# Minibinder variants against a HicB-like antitoxin protein

The target is the HicB-like antitoxin of toxin-antitoxin system domain-containing protein from Bacteria candidate phyla.

Target sequence: MAKYIKKVNSEFGLPVSFLKEGDSFIAYTPALDLSTSGDTFEEAQKNFVEAVNIFFEELVKMGTVDDVLTELGWQKENGKYIPPVVVSNQTETFSFSFPN

Starting minibinder sequence: MPPFERYARAMLKVRLEEVEELPPDGKREAQEAMERVKEKAKGNPVPAIQLIVALLGEIYLLWMSQ

Predicted starting complex, target first:
């Protein structure tokens, strides 16, 4: 039977944005370019946590953690992975004339 | 159907087309990952589509970078 190794000793935070789209909530992290959705804010949070856990479990199973995280812009320091850091979240104002 | 869900389904179609371009070992790796994700998500409302789209994208990129 193939051995599955899950390395879960490290704690790290991921930047996550929540969007409302109609009656749905969308959770997205730029650190993994990964999104989920839910019927409530709490369900989107729960689904996001599960999706991230499965995402990493699959990378571990495939032996591609280092390659994938490096591609996504993560850094490795002292044997730990450091996710990209969000330095600013802003709302920009635009003016545009829309036709009827 | 919400726009984010519609987008995710469109991206899944693109990812599946990309997988068809891979060599046999790459196709098998992608198919096995999809099956594992579907099984792990069984009985859970987490939308597997977005997760599969993300994983297939990474598999494709790694294979094409060789």
């Amino acid at each position: 039977m193939a051995k599955y190794i899950k390395k879960v000793n490290s704690e790290f935070g991921l930047p996550v944005s929540f969007l409302k789209e109609g009656d749905s909530f969308i959770a997205y992290t730029p650190a993994l370019d990964l999104s989920t959705s839910g019927d409530t804010f709490e369900e989107a949070q729960k689904n996001f946590v599960e999706a991230v856990n499965i995402f990493f479990e699959e990378l571990v199973k495939m032996g591609t953690v280092d390659d994938v995280l490096t591609e996504l812009g993560w850094q490795k320091e002292n044997g730990k992975y450091i996710p990209p850091v969000v330095v600013s979240n802003q709302t920009e104002t635009f003016s545009f004339s829309f036709p009827n | 159907m919400p726009p984010f869900e519609r987008y995710a389904r469109a991206m899944l179609k693109v990812r599946l087309e990309e997988v068809e371009e891979l060599p046999p070992d790459g196709k098998r790796e992608a198919q096995e990952a999809m099956e594992r994700v579907k099984e792990k998500a069984k009985g859970n409302p987490v939308p597997a589509i977005q997760l599969i789209v993300a994983l297939l994208g990474e598999i494709y990129l790694l294979w094409m970078s060789q």

No measurements stand behind these structures or binding outcomes; all are computed predictions.

1. The first variant is Ala33Val, in helix 2 of the binder, where the alanine only grazes target Glu58 and Met62. Against the target, the Ala33Val form is predicted to perform better than the starting sequence, and it becomes the working design. Val33 rests against Met62, and binder Leu51 picks up a contact with target Ala51. The branched side chain probably fills space beside the methionine that a methyl group leaves open.

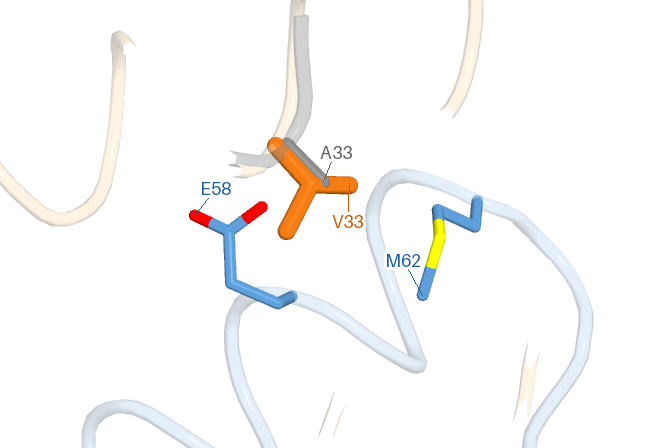
Ala33Val beside target Glu58 and Met62, with the old side chain in gray, the new one in orange and target residues in blue. These views use one predicted model apiece and draw its polar contacts as dashes; the text counts only contacts that most of the models share.

2. Tyr7Arg replaces a helix 1 tyrosine that has no lasting contact with the target. The variant behaves in the prediction as a greatly improved binder and is carried forward. Arg7 forms a salt bridge with target Glu21. The likely benefit is a positive charge placed beside an acidic side chain that the neutral tyrosine does not engage.

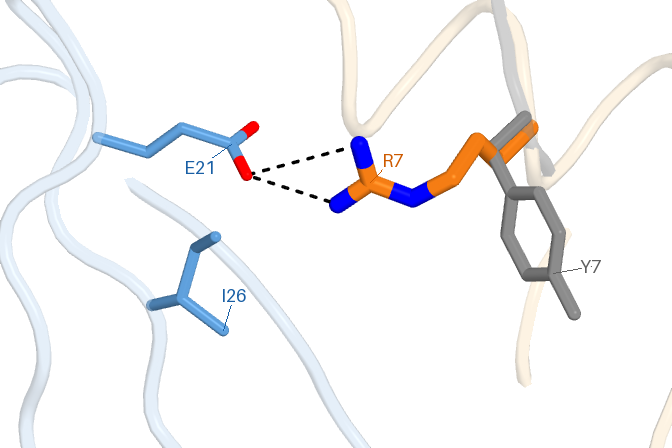
Tyr7Arg with target Glu21 and Ile26.

3. Phe4Tyr adds a hydroxyl to a helix 1 ring that lies against target Ile26, Ser35, Thr36 and Ser37, while its backbone hydrogen-bonds to Glu21. With this mutation, the binder is expected to hold the target about as before, so Phe4 stays. Tyr4 keeps those contacts and adds hydrogen bonds to Ser35 and to the backbone of Ser35 and Thr36. These may only repay the cost of taking the hydroxyl out of water.

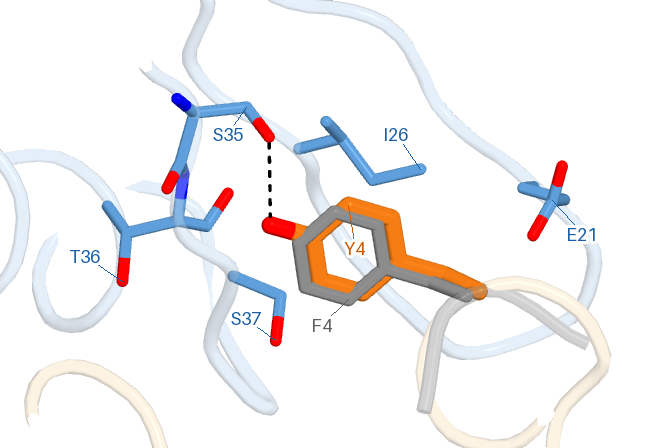
Phe4Tyr among target Glu21, Ile26, Ser35, Thr36 and Ser37.

4. Arg7Lys exchanges the helix 1 arginine, salt-bridged to target Glu21, for another basic residue. Predicted binding to the target after Arg7Lys: essentially unchanged. The working design keeps Arg7. Lys7 hardly reaches Glu21, although binder Pro3 now touches that residue. A nearby positive charge may therefore matter more than a well-formed salt bridge, which would fit both basic residues faring better than tyrosine.

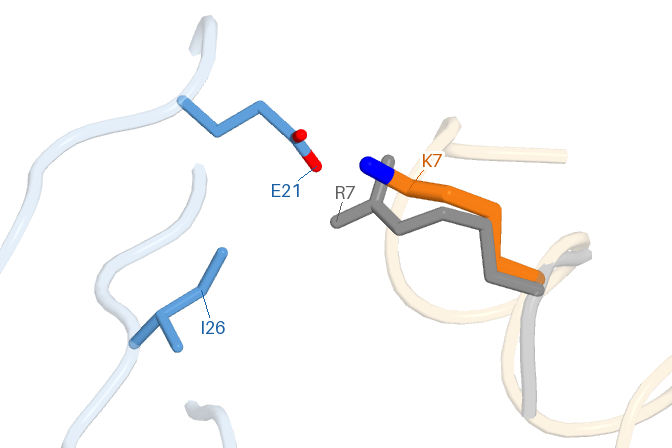
Arg7Lys near target Glu21 and Ile26.

5. Arg36Trp alters a helix 2 arginine that lies along target Glu58 and Lys61, pairing with the glutamate while sitting near the lysine's like charge. It yields a binder that is predicted to grip the target far less firmly than the working design, and it is set aside. Trp36 spreads over target Ile54, Glu57, Glu58 and Lys61, and binder Val33 also reaches target Glu58. However, that glutamate loses its salt bridges to both position 36 and binder Lys40. Broader packing apparently cannot replace the charge pairing.

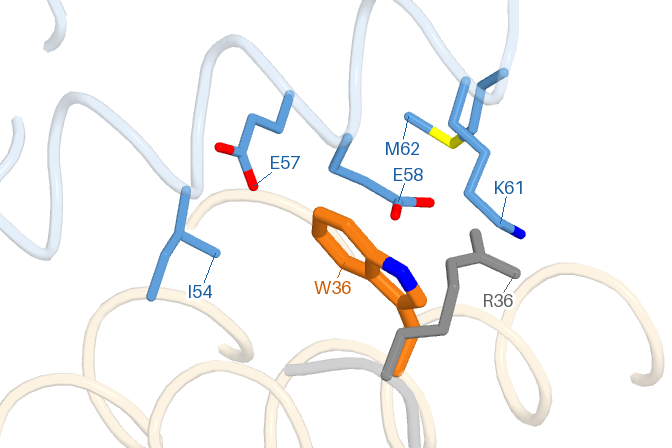
Arg36Trp with target Ile54, Glu57, Glu58, Lys61 and Met62.

6. Phe4Glu puts an acid in place of the helix 1 ring that covers target Ile26 and Ser35 through Ser37. Judged against the working design, it confers no appreciable change in predicted binding and is not adopted. Glu4 retains the backbone hydrogen bond to target Glu21, despite their like charges, and still touches Ile26 and Ser37. Binder Gln50 gains contact with target Thr36. Phenylalanine, tyrosine and glutamate all preserve the backbone bond, which may help explain the tolerance here.

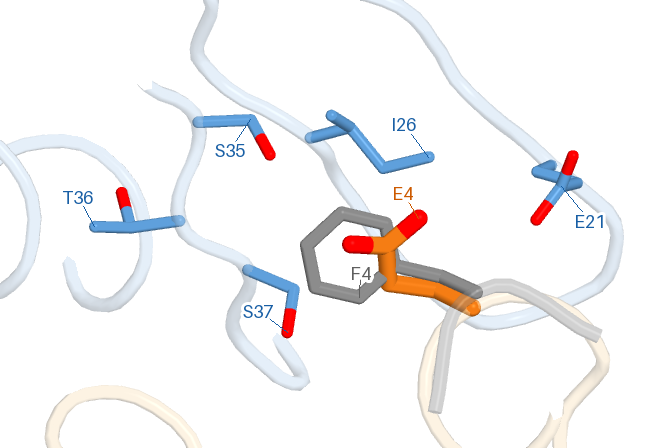
Phe4Glu beside target Glu21, Ile26, Ser35, Thr36 and Ser37.

7. Gln50Tyr enlarges a helix 3 residue that rests on target Ser35. Against the target, this form is predicted to perform on a par with the working design, which keeps Gln50. Tyr50 extends along target Ser35, Thr36 and Ser37 and hydrogen-bonds to Ser37, while binder Phe4 loses contact with Thr36. The two rings may be sharing the same stretch of strand, leaving little net gain.

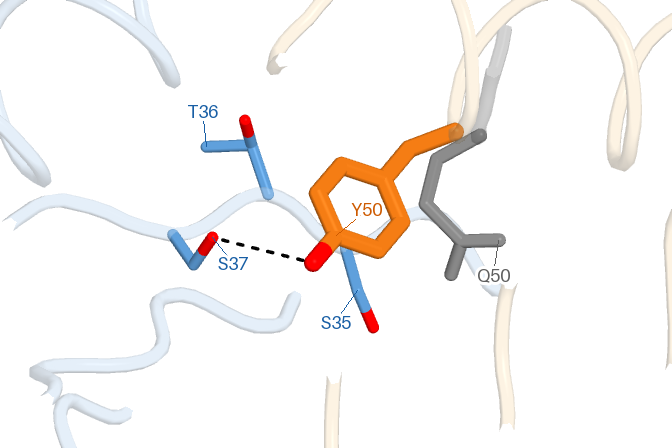
Gln50Tyr with target Ser35, Thr36 and Ser37.

8. Val37Asn introduces a polar amide in helix 2, where valine sits against target Glu58. The variant is modelled as a poorer binder, and Val37 stays. Asn37 hydrogen-bonds to that glutamate, and binder Gln50 gains contact with target Thr36 and hydrogen bonds to Ser37. Meanwhile, binder Val33, Arg36 and Phe4 lose their packing against target Met62, Glu58 and Thr36, respectively. The valine probably helps seat helix 2 in a way that the new polar contacts do not.

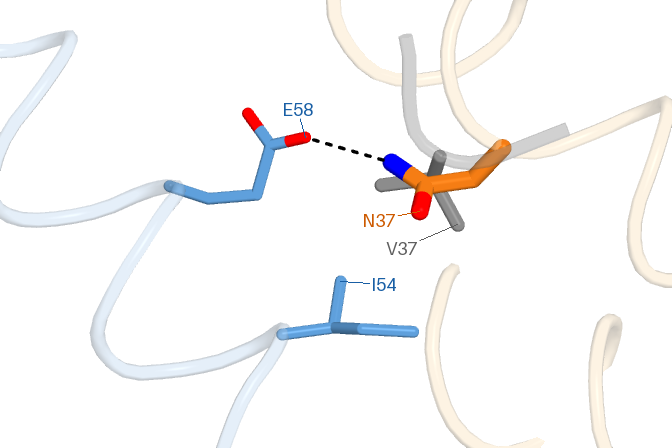
Val37Asn next to target Ile54 and Glu58.

9. Ala54Pro/Leu61Lys changes two helix 3 residues, the alanine touching target Phe55 and the leucine touching target Glu71. With both mutations in place, the binder is predicted to bind more loosely, so neither is kept. Pro54 only brushes target Leu34 and Phe55, Lys61 adds a salt bridge to Glu71, and binder Gln50 reaches target Thr36. Proline lacks the backbone hydrogen that a helix uses for bonding and is the likelier culprit, but this variant does not separate the mutations.

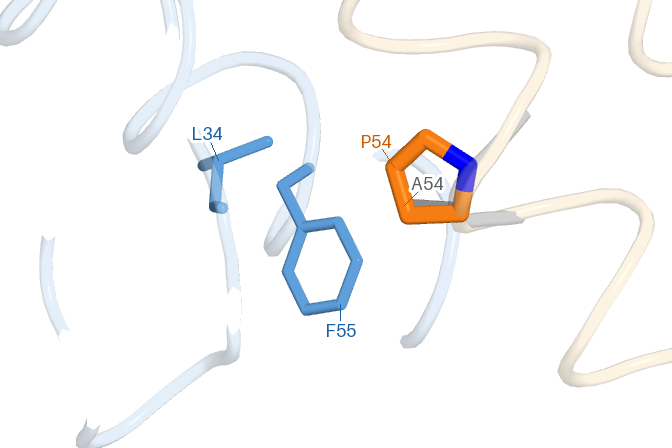
The Ala54Pro mutation with target Leu34 and Phe55.

10. Arg36Glu reverses the charge of the helix 2 residue that pairs with target Glu58 and lies beside target Lys61. Predicted binding after Arg36Glu: reduced, so the arginine remains. Glu36 still touches both residues and now forms a salt bridge with Lys61, but it brings a negative charge close to target Glu58. Pairing with the glutamate seems to be worth more here than pairing with the lysine.

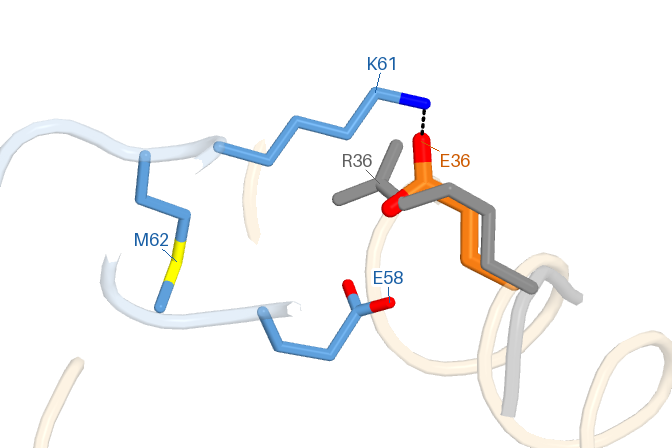
Arg36Glu alongside target Glu58, Lys61 and Met62.

11. Glu29Asp shortens a helix 2 side chain that leans on target Met62. It yields a binder expected to grip the target about as firmly as the working design, and Glu29 is retained. Asp29 makes no consistent contact with the target. The lost contact appears dispensable, perhaps because binder Val33 also covers the methionine.

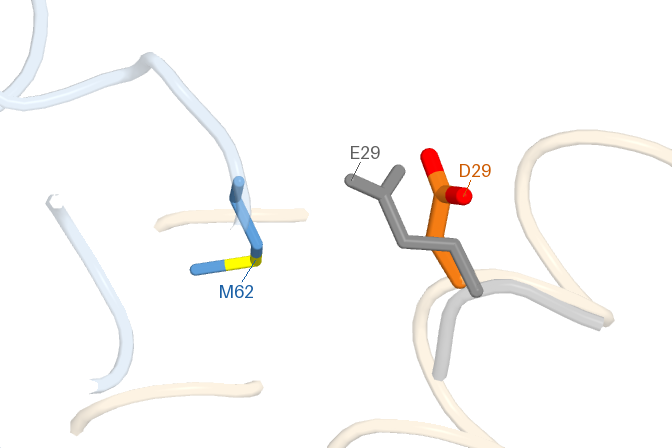
Glu29Asp with target Met62.

12. Lys40Ile/Leu51Thr spans two binder helices. Lys40, in helix 2, touches target Ile54 and forms salt bridges with Glu57 and Glu58, while Leu51, in helix 3, nestles among target Leu34, Ala51, Ile54 and Phe55. Judged against the working design, the pair confers diminished predicted binding and is dropped. Ile40 keeps only Ile54, and Thr51 keeps Ile54 and Phe55. Binder Val37 gains contact with target Ile54, as does binder Pro47 with target Glu50 and Ala51. Lost charge pairing, reduced hydrophobic filling or both could account for the decline.

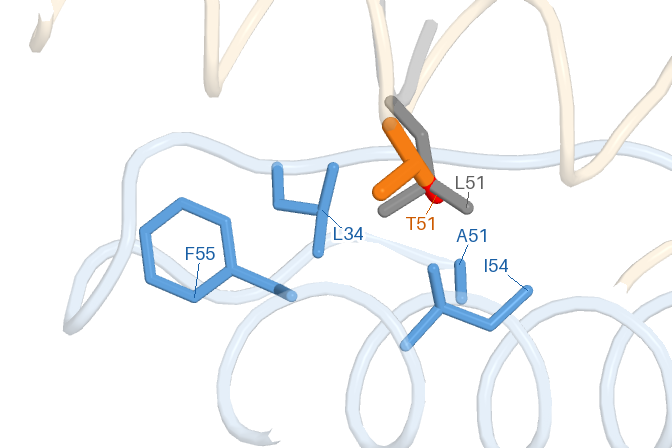
The Leu51Thr mutation among target Leu34, Ala51, Ile54 and Phe55.

13. Leu62Tyr places an aromatic ring near the end of helix 3, where leucine meets target Thr64 and Asp67. Against the target, the Leu62Tyr form is computed to perform worse than the working design, which keeps leucine. Tyr62 loses Thr64 and makes only glancing contact with Asp67. The longer, rigid side chain probably cannot settle where leucine fits.

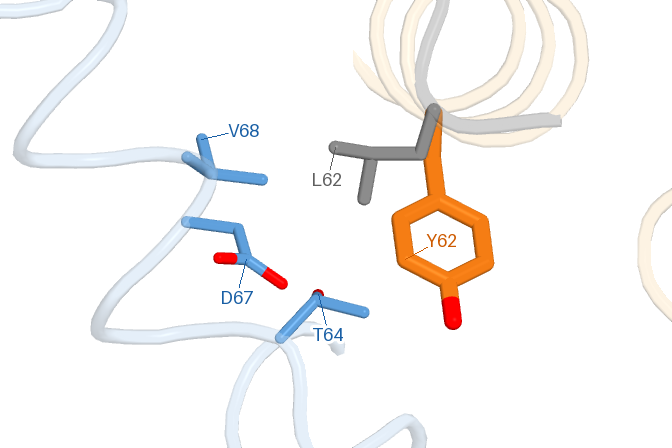
Leu62Tyr near target Thr64, Asp67 and Val68.

14. Arg36Tyr again replaces the helix 2 arginine that contacts target Lys61 and salt-bridges target Glu58. In the prediction, the variant behaves as a severely compromised binder and is not carried forward. Tyr36 touches target Glu58 and hydrogen-bonds to Glu57, but binder Lys40 also loses its bridge to Glu58. Both aromatic replacements disturb this neighboring pair, which may be why they cost more than glutamate does.

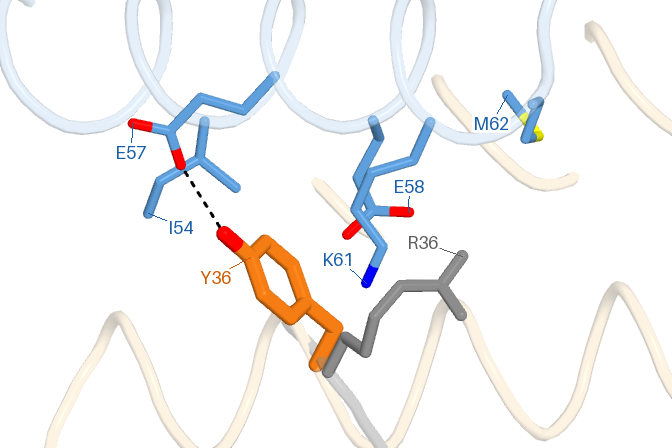
Arg36Tyr with target Ile54, Glu57, Glu58, Lys61 and Met62.

15. Glu58His changes the binder's own Glu58, in helix 3, which touches target Val68 and sits near the like charge of target Glu71. With histidine here, the binder is predicted to bind more tightly, and the variant becomes the working design. His58 fits against target Phe55, Val68 and Leu72 and hydrogen-bonds to Glu71, while binder Ala54 loses contact with Phe55. The ring likely suits this mixed surface because it covers nonpolar side chains and replaces a repulsion with a hydrogen bond.

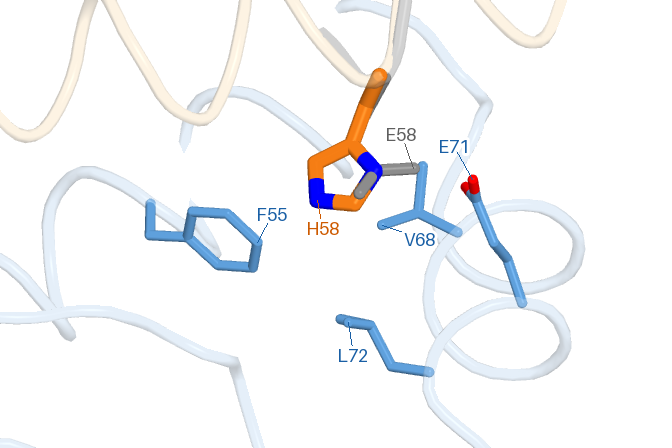
Glu58His among target Phe55, Val68, Glu71 and Leu72.

16. Pro47Met/Gln50Ala alters the early part of helix 3. The proline only skims target Thr36, Asn47, Glu50 and Ala51, and the glutamine rests on target Ser35. Predicted binding after Pro47Met/Gln50Ala: improved, and both mutations join the working design. Met47 lies against target Asn47, Glu50 and Ala51, whereas Ala50 scarcely meets target Leu34 and Ser35. Binder Val46 loses contact with target Ser37. The methionine's reach is a plausible source of the gain, but neither mutation is tested alone.

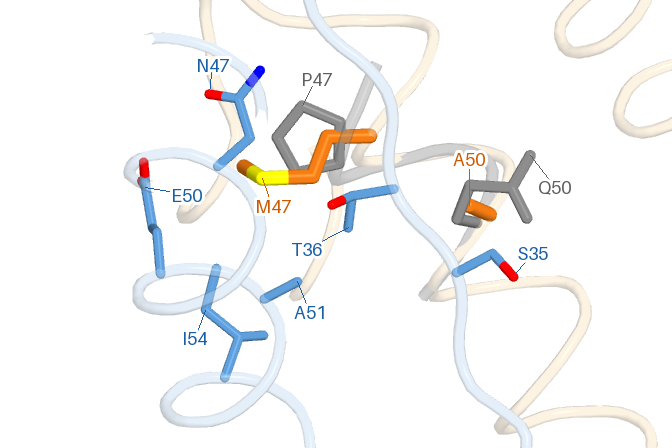
Pro47Met/Gln50Ala with target Ser35, Thr36, Asn47, Glu50, Ala51 and Ile54.

17. Leu61Trp enlarges the helix 3 leucine that lies against target Glu71. It yields a binder modelled to grip the target about as firmly as the working design, so Leu61 stays. Trp61 touches the same glutamate and finds no new partner. The extra ring surface presumably adds little to the interface.

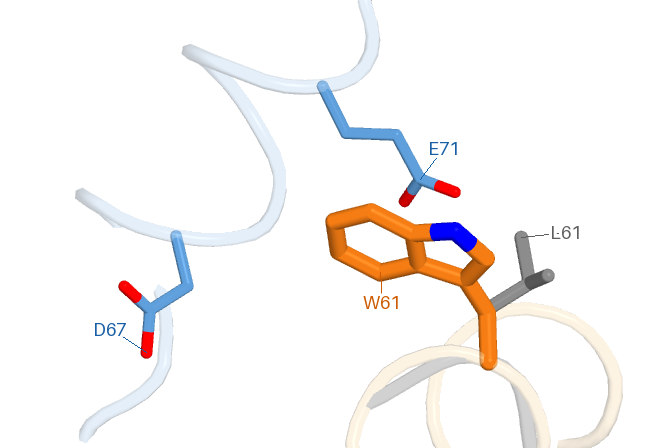
Leu61Trp beside target Asp67 and Glu71.

18. Leu51Phe puts a ring in place of the helix 3 leucine that now contacts target Ala51, Ile54 and Phe55. Judged against the working design, it confers sharply diminished predicted binding and is rejected. Phe51 keeps target Ala51 and Ile54 but loses Phe55. Binder Met47 also shifts from target Glu50 and Ala51 to Thr36 and Ser37. The ring seems to fit this site poorly and to displace its neighbor, so shape probably matters as well as hydrophobicity.

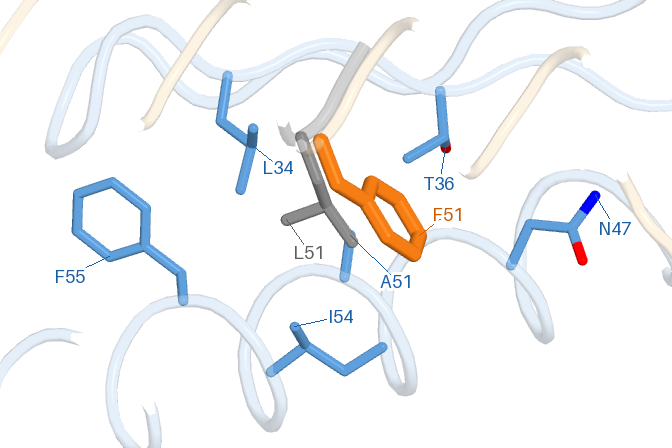
Leu51Phe with target Leu34, Thr36, Asn47, Ala51, Ile54 and Phe55.

The highest-ranked design in the series is variant 16, which carries Tyr7Arg/Ala33Val/Pro47Met/Gln50Ala/Glu58His. It is predicted to bind far better than the starting sequence, and its interface is modelled with confidence.

Final sequence: MPPFERRARAMLKVRLEEVEELPPDGKREAQEVMERVKEKAKGNPVMAIALIVALLGHIYLLWMSQ

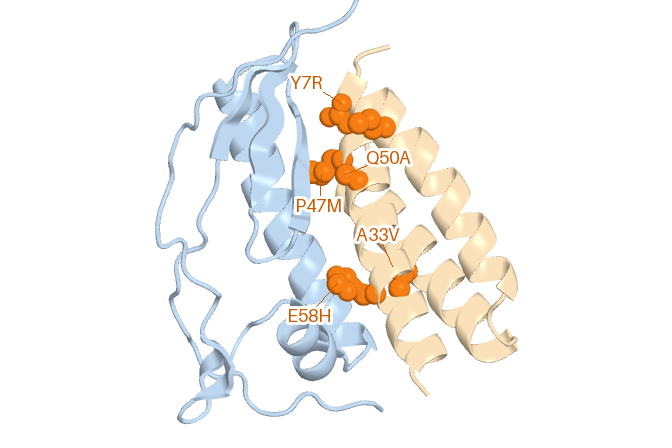
The final complex, with the target in pale blue, the binder in pale orange and the side chains that differ from the start as orange spheres.

The predictions favor a binder that meets this target's acidic residues with positive charge. Arginine or lysine suits binder position 7, near target Glu21. Binder position 36 favors arginine paired with target Glu58, alongside binder Lys40, which bridges target Glu57 and Glu58 but is never varied alone.

They also favor well-fitted nonpolar side chains against the target's helices. Binder Val33 covers target Met62, Val37 lies against target Glu58, Leu51 meets target Ala51, Ile54 and Phe55, and Leu62 meets target Thr64 and Asp67. Binder Met47 is favored in combination with Ala50, and Leu55 and Ile59 add contacts whose importance is untested. At binder position 58, histidine is preferred to an acid, offering both packing and a hydrogen bond to target Glu71. Binder positions 4, 29, 50 and 61 tolerate the single mutations tried, and extra bulk or hydrogen bonds among them bring no predicted gain.

The predictions argue against aromatic residues at binder positions 36 and 51 above all, and also against glutamate at 36, asparagine at 37 and tyrosine at 62. Ala54Pro/Leu61Lys and Lys40Ile/Leu51Thr are disfavored as pairs. Overall, they favor new contacts that leave the salt bridges around target Glu58 and the neighboring hydrophobic packing intact.